# Side-chain substitutions in a minibinder against a Halococcus Gyd domain protein

The site considered here, on a Gyd domain protein from Halococcus, poses a problem of mixed chemistry. A binder must cover a helical surface bearing leucine, alanine and tryptophan while also accommodating neighboring strands rich in carboxylates and other polar groups, which are costly to bury without partners. All structures and binding outcomes described below come from computation, and none has been measured.

Target sequence: MQTWLSLVEADGAEFQDLQELASLWGDINLEVEELDAEMIDTYALLGRFDFLLVFEAPDRDTVFELSLAAERHGLDMTTMEGVPIEHFGHLIDE

Starting sequence of the 88-residue minibinder: GYMRDLERIRGDHARKVAALEPKIAVARARVRELHVRVKAGEPGAPQQSLAAQRELMRLRRQVHDLDLERDRLLAEARRRERAARARQ

Modelled complex:
């Protein structure tokens, strides 16, 4: 399982209502579980992007499928693979 | 020796993860239950659902941290084995 980080933009003026927010993230949680991915952290952001997601997924195909699912809910994901900073320390400290 | 260290590291990890699995199963069920109530429009369900999702993620984060600890300990064990072989 690899760690992925996604910056998310939502279409329109969407998230002033707890009902809509809970409905959206509940639906996303179901999509994630069907794809053998696991949501690790979710943050609402101030500024250009609306959310930051941290999740685990086994490969790029799963990330691609999750991105397609998010688009069906009006979310545009910009996703990158993350590695812990300590990983670079292992490579340099060898 | 080295192989026993690997077995211990992996075994400790497996036991700790297994202890979290029932809690994660309960948290997943709670999130699914609350999602149904959110869709039904039940007052208060949105806040409860978001809190339940946060709890599920908290438990999954613990598994994630255990995975990282295992990987660190395995890397350390490999370094010790290489150093020991270099002195022979």

The starting sequence, which is the initial working design, engages the target through two helices. Helix 1 lies along the target's helical stretch from Q19 to E33. Helix 2 begins beside the target's L18, then crosses the strands that carry E38 to T42 and E56.

## K39Q

The substitution K39Q, in helix 1, is predicted to leave binding about the same. Lysine forms a hydrogen bond to target S23 and a salt bridge with D27, whereas glutamine only grazes D27. These bonds apparently contribute little net stability, perhaps because water competes for them. The working design keeps K39.

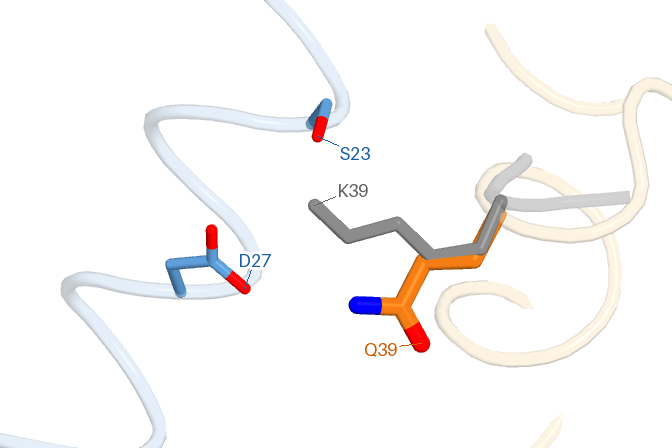
K39Q, with the old side chain in gray, the new one in orange and target residues S23 and D27 in blue. Throughout, dashed lines are the polar contacts of just the one model drawn; a bond that most other predictions lack is treated as absent in the text.

## L50F

In helix 2, L50F is predicted to be tolerated, without a clear gain. Leucine rests against target L21 and A22, and phenylalanine also reaches L18. Elsewhere, binder P46 gains contact with target A22 while binder Q53 loses target W25, so the changes may offset each other. L50 is retained.

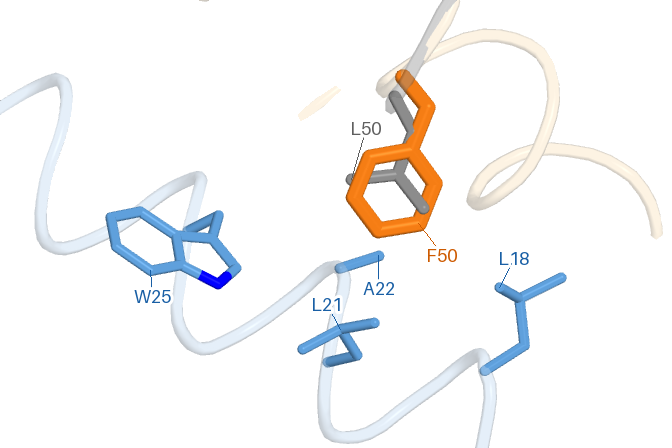
L50F with target residues L18, L21, A22 and W25.

## R61F and R82I

Together, R61F and R82I are predicted to impair binding severely. Both lie in helix 2, where R61 lies against target I40 and pairs with D41, and R82 merely brushes target E94. The variant cannot be placed reliably, so its contacts are unknown. Loss of the D41 salt bridge is a plausible cause, although the pair does not separate the two effects.

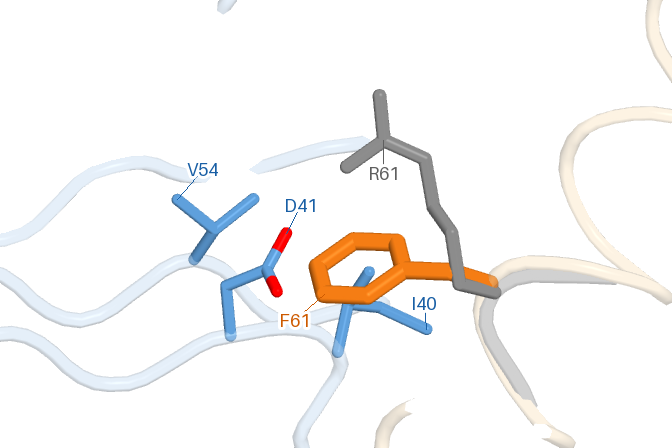
R61F, overlaid on the earlier design's pose, with target I40, D41 and V54.

## L50F and R60L

The calculation strongly disfavors L50F combined with R60L. In helix 2, R60 forms a salt bridge with target E33 and touches E38; the variant has no dependable binding geometry. Since L50F alone is tolerated, suspicion falls on R60L, which would put a purely nonpolar side chain among polar groups.

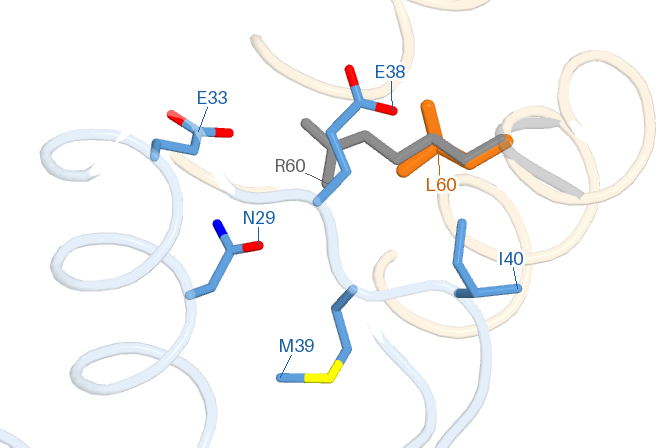
R60L, overlaid on the earlier design's pose, with target N29, E33, E38, M39 and I40.

## K39P and R61A

A variant carrying K39P and R61A is predicted to weaken binding greatly. It removes the side chains that pair with target D27 and D41, and its position on the target is uncertain. Proline may also distort helix 1, but the damage cannot be assigned to either substitution alone.

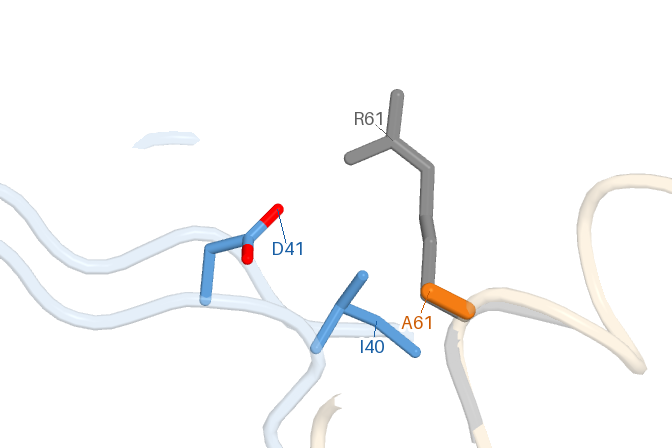
R61A, overlaid on the earlier design's pose, with target I40 and D41.

## R32F and R61E

Pairing R32F with R61E is predicted to be highly damaging. R32, in helix 1, contacts target L30 and forms a salt bridge with E33, which phenylalanine cannot make. Glutamate at binder position 61 would meanwhile face the like charge of target D41. Either could contribute, but no trustworthy complex is available to show how.

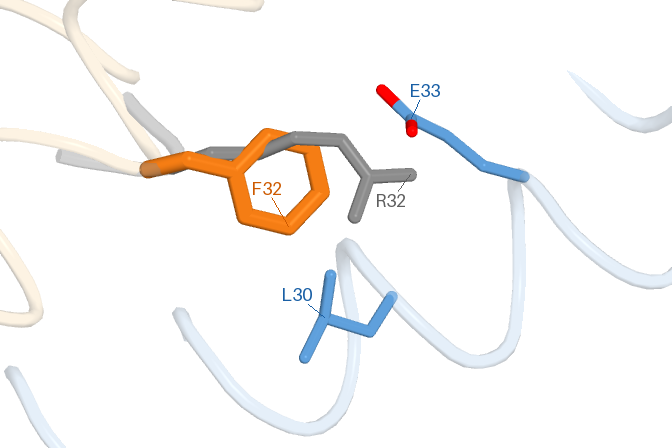
R32F, overlaid on the earlier design's pose, with target L30 and E33.

## V38H

V38H, in helix 1, is disfavored by the calculation. Valine sits against target A22 and S23, with a backbone hydrogen bond to Q19. Histidine touches all three and hydrogen-bonds to the backbone of Q19 and S23. The contacts do not explain the decline, though burying a larger, polar ring may carry a cost.

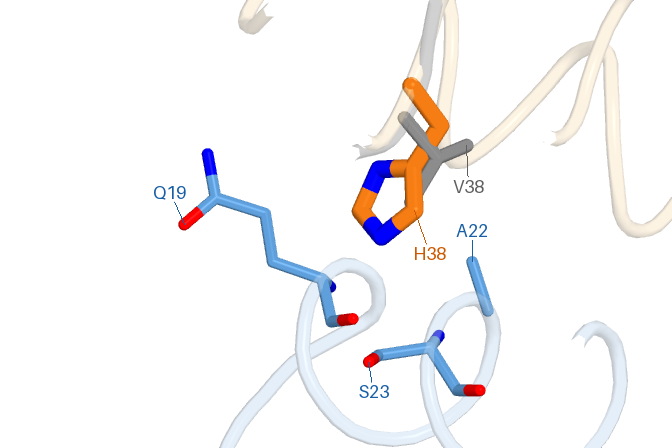
V38H with target residues Q19, A22 and S23.

## L50I

With L50I, predicted binding is essentially unchanged. Isoleucine keeps target L21 and A22 and adds L18, while binder R32 loses its contact with target L30. This nonpolar patch seems to accept several hydrophobic shapes, and the working design stays as it is.

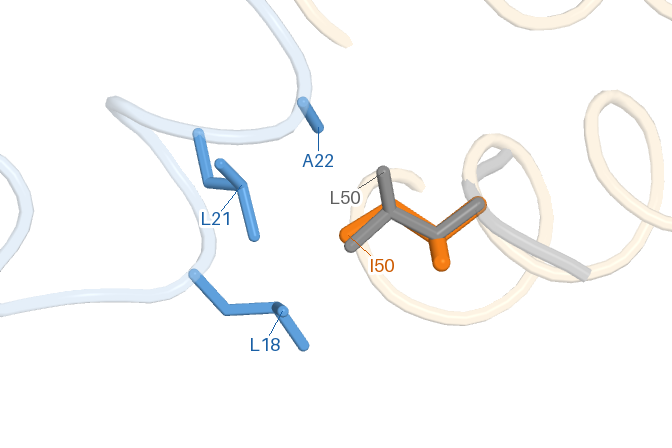
L50I with target residues L18, L21 and A22.

## R61L

On its own, R61L is predicted to weaken binding. Leucine could in principle cover target I40 as arginine does, but it cannot pair with D41, and the variant's placement is unreliable. The result suggests that the positive charge matters, in keeping with the three double substitutions that remove it.

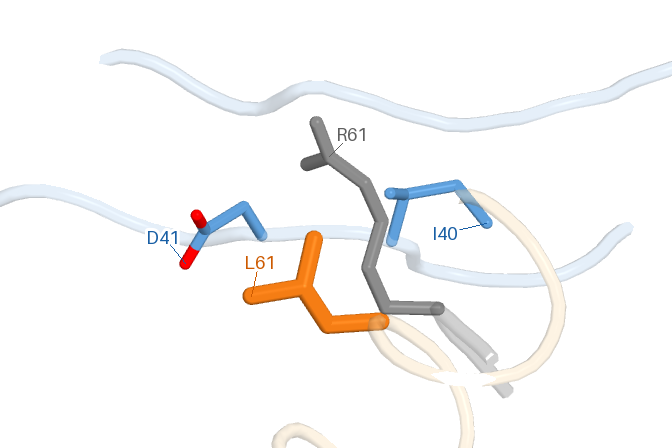
R61L with target residues I40 and D41.

## P46T

The substitution P46T is predicted to impair binding sharply. Proline, at the start of helix 2, nestles against target L18 and Q19, whereas threonine's contacts cannot be established. The rigid ring may both fit this surface and set the geometry where the helix begins.

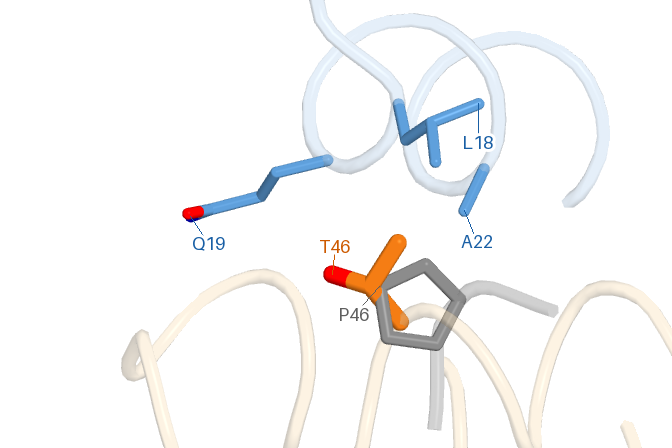
P46T with target residues L18, Q19 and A22.

## H64W

Further along helix 2, H64W is heavily disfavored by the calculation. Histidine lies against target E56 and hydrogen-bonds to it, but the tryptophan variant finds no convincing arrangement. The indole is probably too bulky for this polar part of the strands.

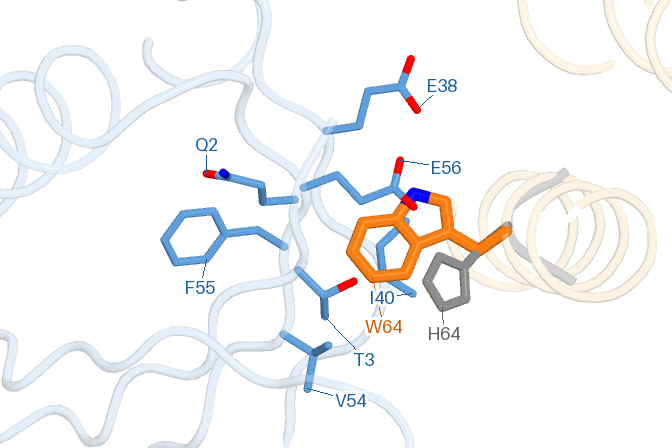
H64W, overlaid on the earlier design's pose, with target residues including T3, E38, I40 and E56.

## V38I

V38I is predicted to impair binding. Isoleucine adds just one methylene group where valine meets target A22 and S23, yet the complex is no longer modeled with confidence. Taken with V38H, this suggests little room for anything larger than valine.

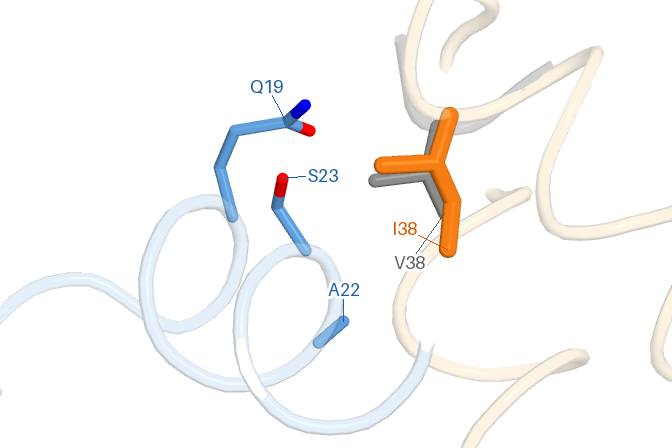
V38I with target residues Q19, A22 and S23.

## V31I

In helix 1, V31I is predicted to be very damaging. Valine makes only glancing contact with target N29, and isoleucine's position is unresolved, so the contacts leave this large effect unexplained.

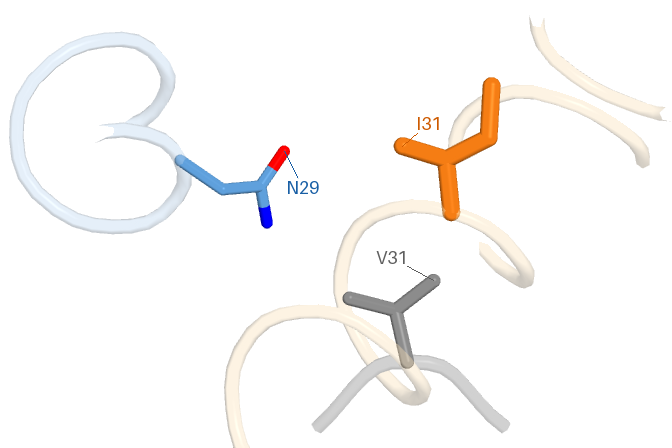
V31I, overlaid on the earlier design's pose, with target N29.

## M57Q

M57Q, in helix 2, is predicted to strengthen binding. Methionine lies across the target strand from M39 to T42. Glutamine preserves the packing against M39, I40 and D41 and adds hydrogen bonds to both the backbone and the side chain of T42. The gain likely arises because an amide of similar length satisfies polar groups that methionine only covers. Q57 enters the working design.

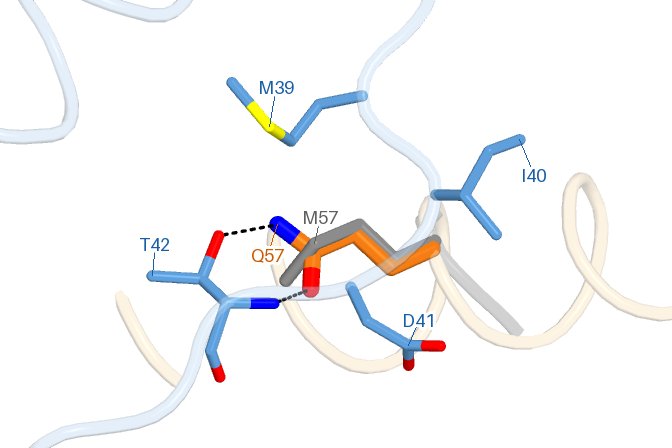
M57Q with target residues M39, I40, D41 and T42.

## D67E

Added to the Q57 design, D67E is predicted to weaken binding drastically. This helix 2 aspartate already sits near the like charge of target E56. A longer side chain might bring the carboxylates closer, but without a reliable model of the variant this remains conjecture. D67 is kept.

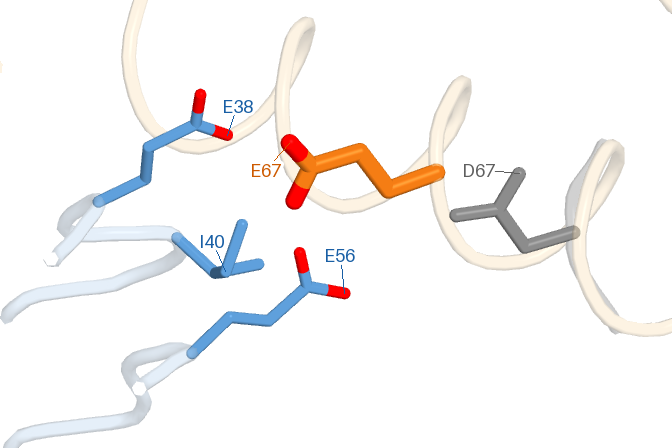
D67E, overlaid on the earlier design's pose, with target E38, I40 and E56.

## R60N and H64Q

The combination of R60N and H64Q is favored by the calculation over the Q57 design. At binder position 60, asparagine gives up arginine's salt bridge with target E33 and contact with E38, and instead hydrogen-bonds to the backbone of M39. At position 64, histidine in the working design touches target T3 and hydrogen-bonds to E56; glutamine hydrogen-bonds to both and rests against E56.

Helix 1 also adjusts: binder R28 switches its salt bridge from target E33 to E38, while binder V31 and R32 settle against target N29 and E33, respectively. Compact amides appear to suit the strands, although neither substitution can be credited separately. Both are carried forward.

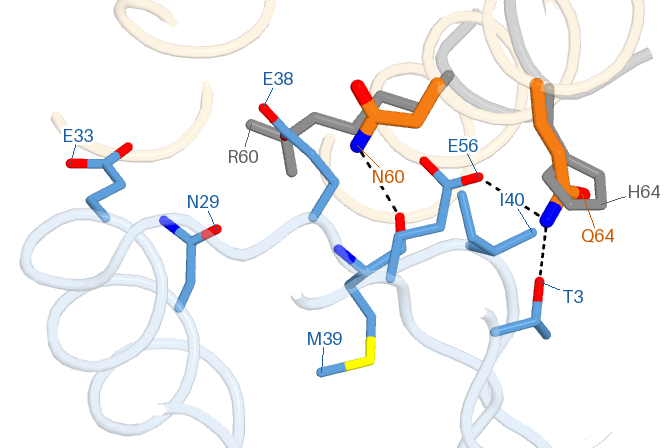
R60N and H64Q with target T3, N29, E33, E38, M39, I40 and E56.

## The design carrying M57Q, R60N and H64Q

The best design overall contains these three substitutions. It is predicted to bind far better than the starting design, and its interface is modeled with confidence.

Final sequence: GYMRDLERIRGDHARKVAALEPKIAVARARVRELHVRVKAGEPGAPQQSLAAQRELQRLNRQVQDLDLERDRLLAEARRRERAARARQ

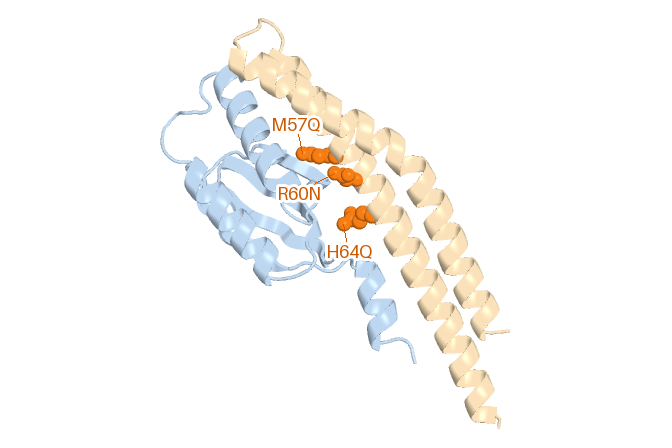
The whole final complex, with the target in pale blue, the binder in pale orange and side chains that differ from the start as orange spheres.

Against the target's strands, the predictions favor neutral amides: binder Q57 bonding to target T42 and, as a pair, binder N60 and Q64 bonding to the target's M39 backbone, T3 and E56. Positive charges flank these amides. R61, paired with target D41, has the clearest support, while binder R28, R32 and R72 meet target E38, E33 and E86. The salt bridge from binder K39 appears dispensable.

Against the target's helical surface, the predictions favor keeping the binder's compact V31, V38 and P46, with leucine, isoleucine or phenylalanine at position 50. Binder H35, never varied, also packs here and hydrogen-bonds to target D27. The calculations argue against enlarging either valine, exchanging the proline for threonine, lengthening D67, or placing large hydrophobic side chains at binder positions 60, 61 and 64, where polar partners appear to suit the target better.